A helical minibinder against ribosomal protein uL1

The binder covered a surface of large ribosomal subunit protein uL1 where a helix bearing glycine, serine and basic side chains adjoins a nonpolar patch of methionine, proline and valine.

Target sequence: MKNQKQKIAKVGTQSLRDALKLVKSLKRAKFDETIEIHMNLGIDATQADQAIRGSIPLPHGLGKPKIVLVFCQGENVAKAKEAGADFAGSDELIKKIQGEGWMDFDVALATQDMMGQVSRLGKVLGPRGLMPTPKAGTVVPAGGDVAMAVREFKAGKVEYRSDKGGNVHAGLGKMSFDDDKLVANITTFVETIRAVKPTGVKGNYINSITIKGTMTPGVPVSM

Starting binder sequence: NYRRRREKMEEIMKQIEEMEKDFIEFVEELMEDPGKLSEDDYELMRDRLEWFIEFVEWMEKQLQ

The 64-residue binder laid two helices across this site, which centred on target residues Gln112 to Pro141. All mutations were in the binder, and every residue numbered above 64 belongs to the target. Each candidate was made from, and compared with, the best design so far, called the template. All structures and binding effects described here were computed, not measured.

1. R48Y replaced an arginine in the second helix that hydrogen-bonded to the backbone of target Ser119 and lay against Gly122. The candidate ranked about level with the template and was not kept. Tyrosine made the same contacts, suggesting that they did not require a positive charge.

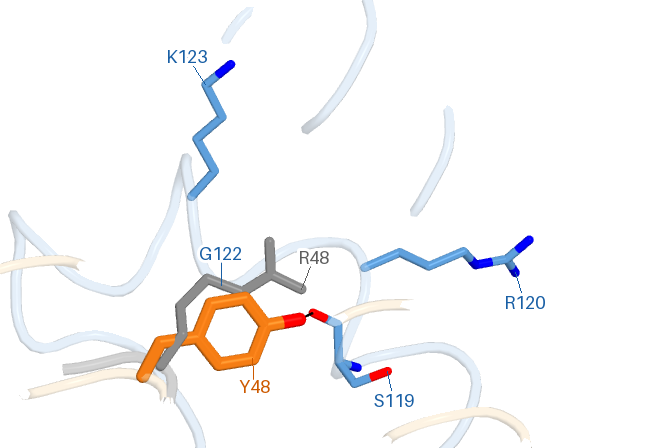
R48Y beside target Ser119, Gly122 and Lys123, with the old side chain gray, the new one orange and target residues blue. In every panel, a dashed line is a polar contact in that particular model; a bond that most other predictions lack is treated as absent in the text.

2. W58I exchanged a second-helix tryptophan that covered target Gln112, Pro134, Val139 and Pro141. The mutation was predicted to impair binding. No reliable model of the complex emerged, but isoleucine was probably too small to span the patch beneath the indole ring.

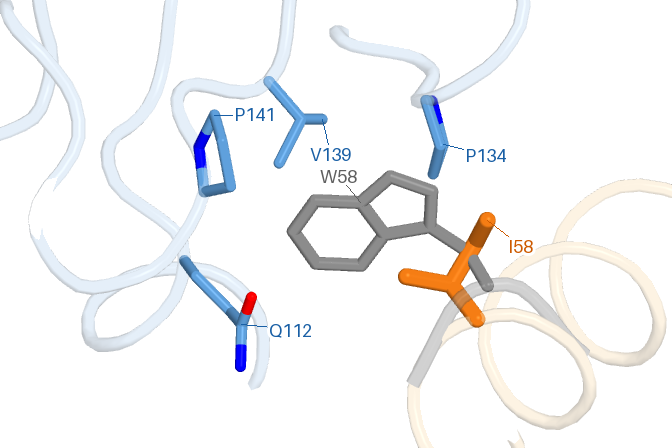
W58I with target Gln112, Pro134, Val139 and Pro141.

3. Q15N+E43L+W51Y involved both helices. Gln15 had hydrogen-bonded to the backbone of target Gln112, Glu43 had formed a salt bridge with Lys164, and Trp51 had nestled against Met115, Ser119 and Met131 while bonding to the Pro132 backbone. This candidate ranked far lower and could not be placed with confidence. Losing the indole may have been costly, although its share could not be separated.

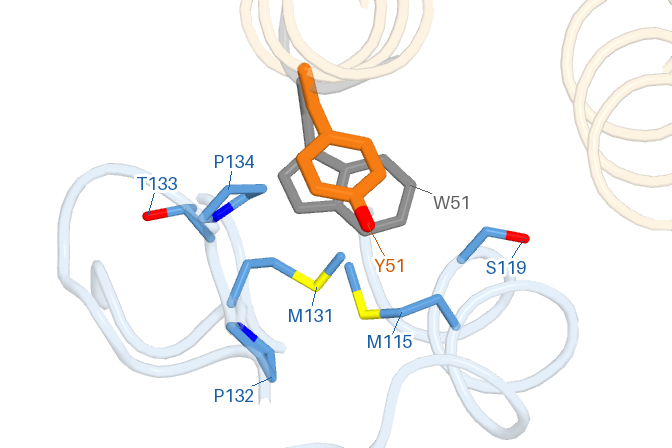
W51Y, laid onto the template's pose, with target Met115, Ser119, Met131 and Pro132.

4. E18W+D47N altered two peripheral acids: Glu18 in the first helix grazed target Gly116, and Asp47 in the second grazed Arg161. The pair was expected to reduce affinity greatly. The binding geometry became uncertain, and the faint original contacts explained little. Tryptophan's bulk, or the loss of negative charge near target arginines, may have contributed.

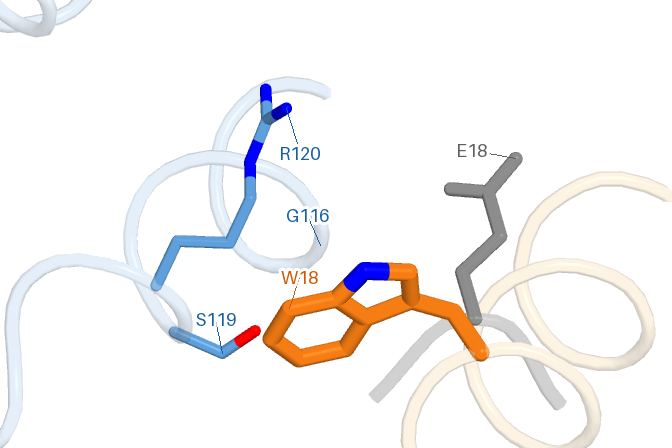
E18W, laid onto the template's pose, with target Gly116, Ser119 and Arg120.

5. E18Y+D22E+W58L changed Glu18 near target Gly116, Trp58 on the proline and valine patch, and Asp22, a first-helix residue that hydrogen-bonded to Ser119 and leaned on Arg120. The candidate ranked lower, with no dependable bound arrangement. As with W58I, an aliphatic side chain may have covered the patch poorly, though the other mutations could also have mattered.

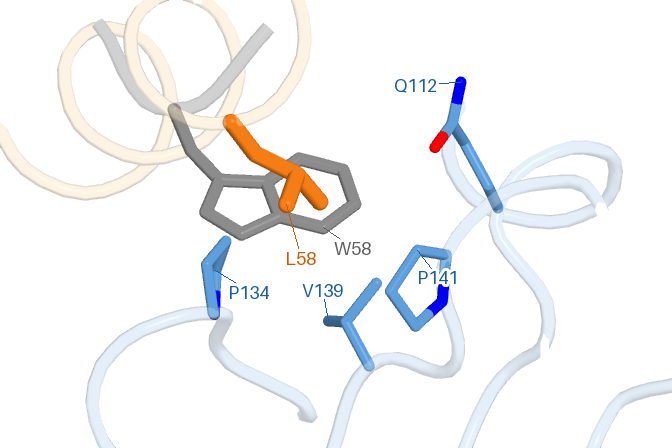
W58L with target Gln112, Pro134, Val139 and Pro141.

6. M19S+Q62M replaced a first-helix methionine resting on target Gly116 and Ser119, and a glutamine near the C-terminus that brushed Gln112 and Pro141. Predicted binding was essentially unchanged, and the template stayed. Both new residues made only glancing contact. Binder Glu18 settled against Gly116 while Gln15 lost its bond to the Gln112 backbone, so gains may have offset losses.

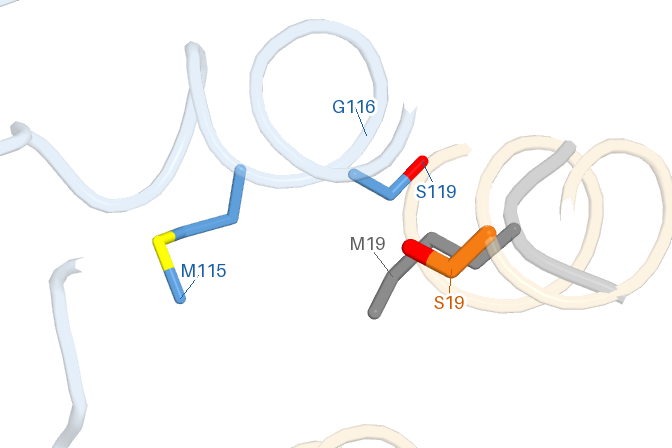
M19S with target Met115, Gly116 and Ser119.

7. E43Q+R48D neutralized the glutamate paired with target Lys164 and reversed the charge of the arginine on Ser119 and Gly122. Together they were predicted to impair binding. The complex could not be modelled reliably. An acid at position 48 may have suited the target backbone poorly, but removal of the salt bridge was another plausible cause.

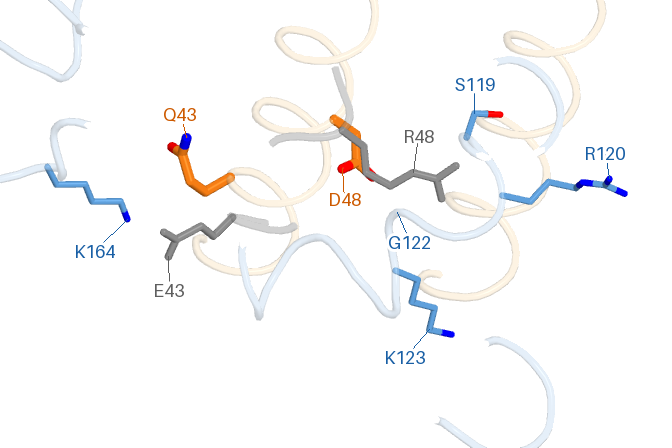
E43Q+R48D, laid onto the template's pose, with target Ser119, Gly122 and Lys164.

8. R48E+Q62F substituted the same arginine, along with the glutamine at the edge of target Gln112 and Pro141. The candidate ranked lower, and its placement was uncertain. Both candidates with an acid at position 48 had now fallen behind, perhaps because a carboxylate cannot donate a hydrogen bond to a backbone carbonyl, as arginine and tyrosine can. Neither acid was tested alone.

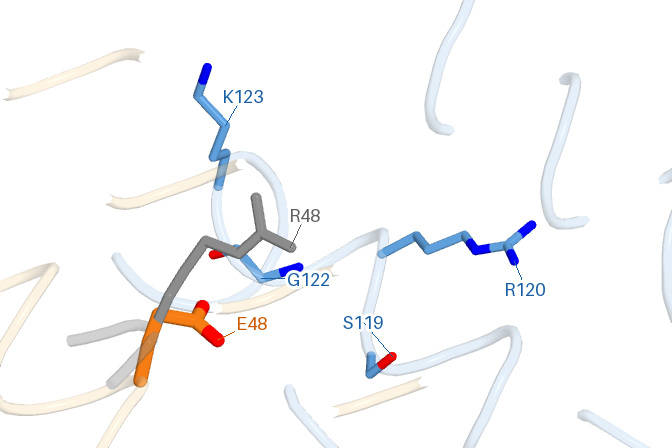
R48E with target Ser119, Arg120, Gly122 and Lys123.

9. D22N+R48H changed two hydrogen-bond partners of target Ser119: Asp22, which also touched Arg120, and Arg48, which also touched Gly122. The combination was expected to enhance affinity and became the template. Asn22 kept the Ser119 bond and added one to the Gly116 backbone, while His48 made only light contact. Binder Gln15 also bonded to the Gly116 backbone, and Glu18 closed against Gly116 and Gln117. An amide can donate a hydrogen bond where aspartate cannot, which may have seated the first helix better, although neither mutation was isolated.

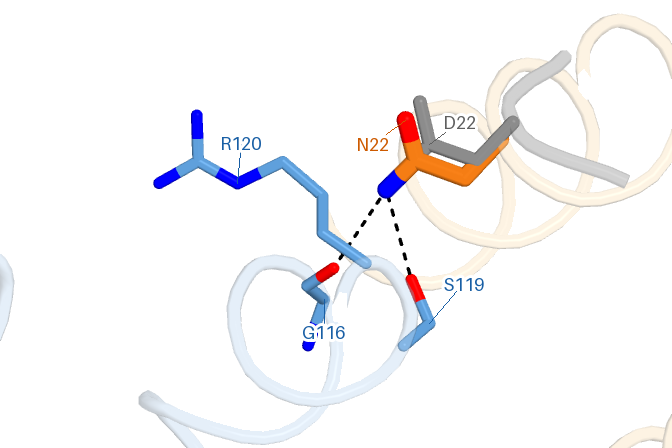
D22N with target Gly116, Ser119 and Arg120.

10. V27I+E28K altered two first-helix residues that had no persistent contact with the target. The ranking hardly moved, and neither was retained. The new side chains also stayed clear of the interface, which probably explained why even a charge reversal was tolerated.

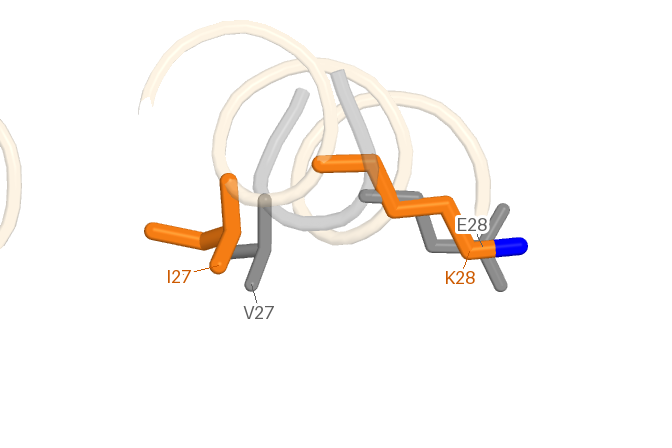
V27I+E28K, with no target residue near enough to be drawn.

11. M19F put an aromatic ring in place of the methionine that now lay against target Met115, Gly116 and Ser119. This mutation was expected to reduce affinity. Phenylalanine reached the same residues, but binder Gln15 traded its contacts with Asp113 and Gly116 for a hydrogen bond to Gln112, and Glu18 left Gln117. The rigid ring may have displaced its neighbours along the helix.

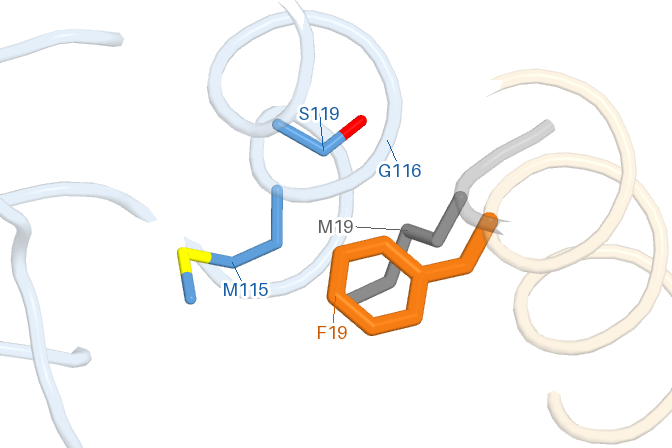
M19F with target Met115, Gly116 and Ser119.

12. I12V+F26M+M45I changed Ile12 and Phe26 in the first helix, which respectively skimmed target Gln112 and rested on Lys123, and Met45 in the second, which had no lasting target contact. The candidate ranked higher, and all three mutations were carried forward. Met26 still lay on Lys123, while Val12 and Ile45 made no stable contact. Binder Asp47 gained a salt bridge with Arg161, and Gln62 lost a hydrogen bond to Gln112. The helices may have repacked subtly, but no single mutation could be credited.

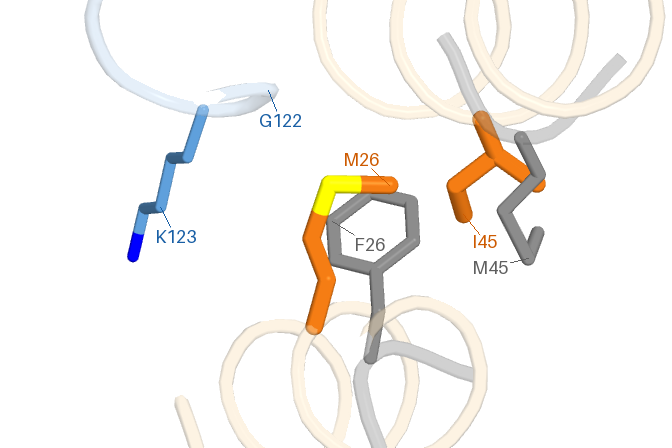
F26M+M45I with target Gly122 and Lys123.

13. F55T placed a small polar residue in the second helix, where phenylalanine had pressed against target Met115. It was predicted to improve binding and entered the template. Thr55 only grazed Met115 and Pro134, but binder Met59 now reached Met115, while Gln15 lost its bond to the Gln112 backbone. Removing the ring plausibly let the surrounding side chains fit more closely.

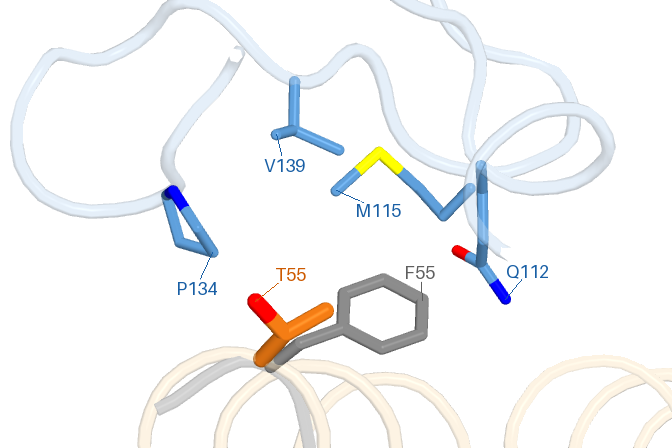
F55T with target Gln112, Met115, Pro134 and Val139.

14. D33E+E50D+V56A changed one loop residue and two in the second helix, none in sustained contact with the target. The candidate ranked about the same and was set aside. The replacements likewise stayed off the target. Binder Glu54 swapped its hydrogen bond to the Lys135 backbone for a salt bridge with that lysine, apparently an even exchange.

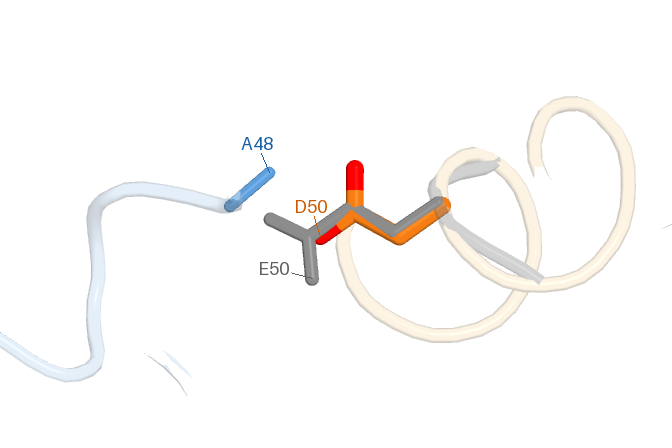
E50D near target Ala48, with the template binder laid onto the candidate's pose.

15. R4E+D33E reversed a charge near the N-terminus and lengthened the loop aspartate, at positions that did not steadily engage the target. No appreciable change in binding was predicted, so the template stood. Neither glutamate found a target partner, presumably because both lay too far away.

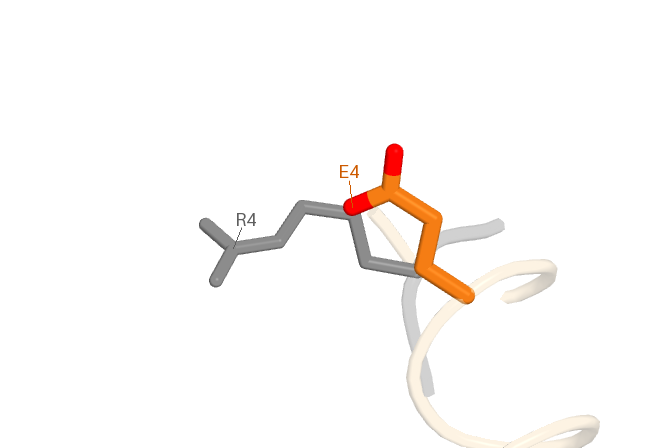
R4E, with no target residue near enough to be drawn.

The best design was candidate 13, which carried I12V+D22N+F26M+M45I+R48H+F55T. It ranked far higher than the starting binder, and its interface was modelled with confidence.

Final binder sequence: NYRRRREKMEEVMKQIEEMEKNFIEMVEELMEDPGKLSEDDYELIRDHLEWFIETVEWMEKQLQ

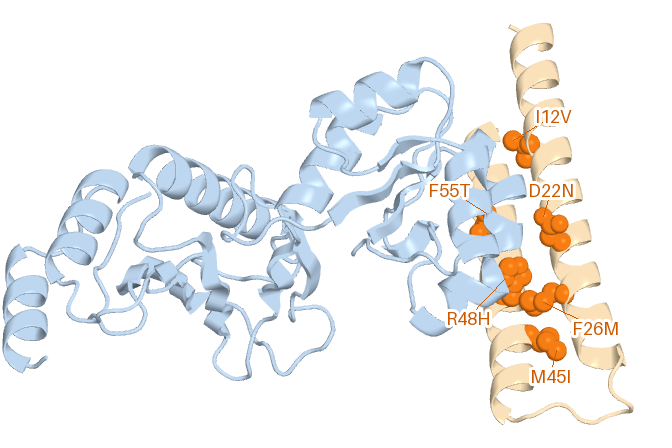
The final complex, with the target pale blue, the binder pale orange and side chains that differ from the start as orange spheres.

For the nonpolar part of this site, the predictions favored two binder tryptophans: Trp51 against target Met115 and Met131, bonded to the Pro132 backbone, and Trp58 across Pro134, Val139 and Pro141. Only Trp58 was tested alone. Between them, a small threonine at position 55 was preferred to phenylalanine, with Met59 reaching Met115. Binder Leu44 and Glu54 extended the contact to Pro127 and Lys135.

Along the target helix, the predictions favored amides at binder positions 15 and 22 that could bond to exposed backbone, and methionine over phenylalanine at 19. Position 48 accepted arginine, tyrosine or histidine, all potential hydrogen-bond donors. At the rim, binder Glu18 and Glu29 paired with target Arg120 and Lys123 in the final model. The predictions argued against smaller aliphatic residues at 58 and, on the weaker evidence of combined mutations, against acids at 48, aromatic rings at 18 and tyrosine at 51.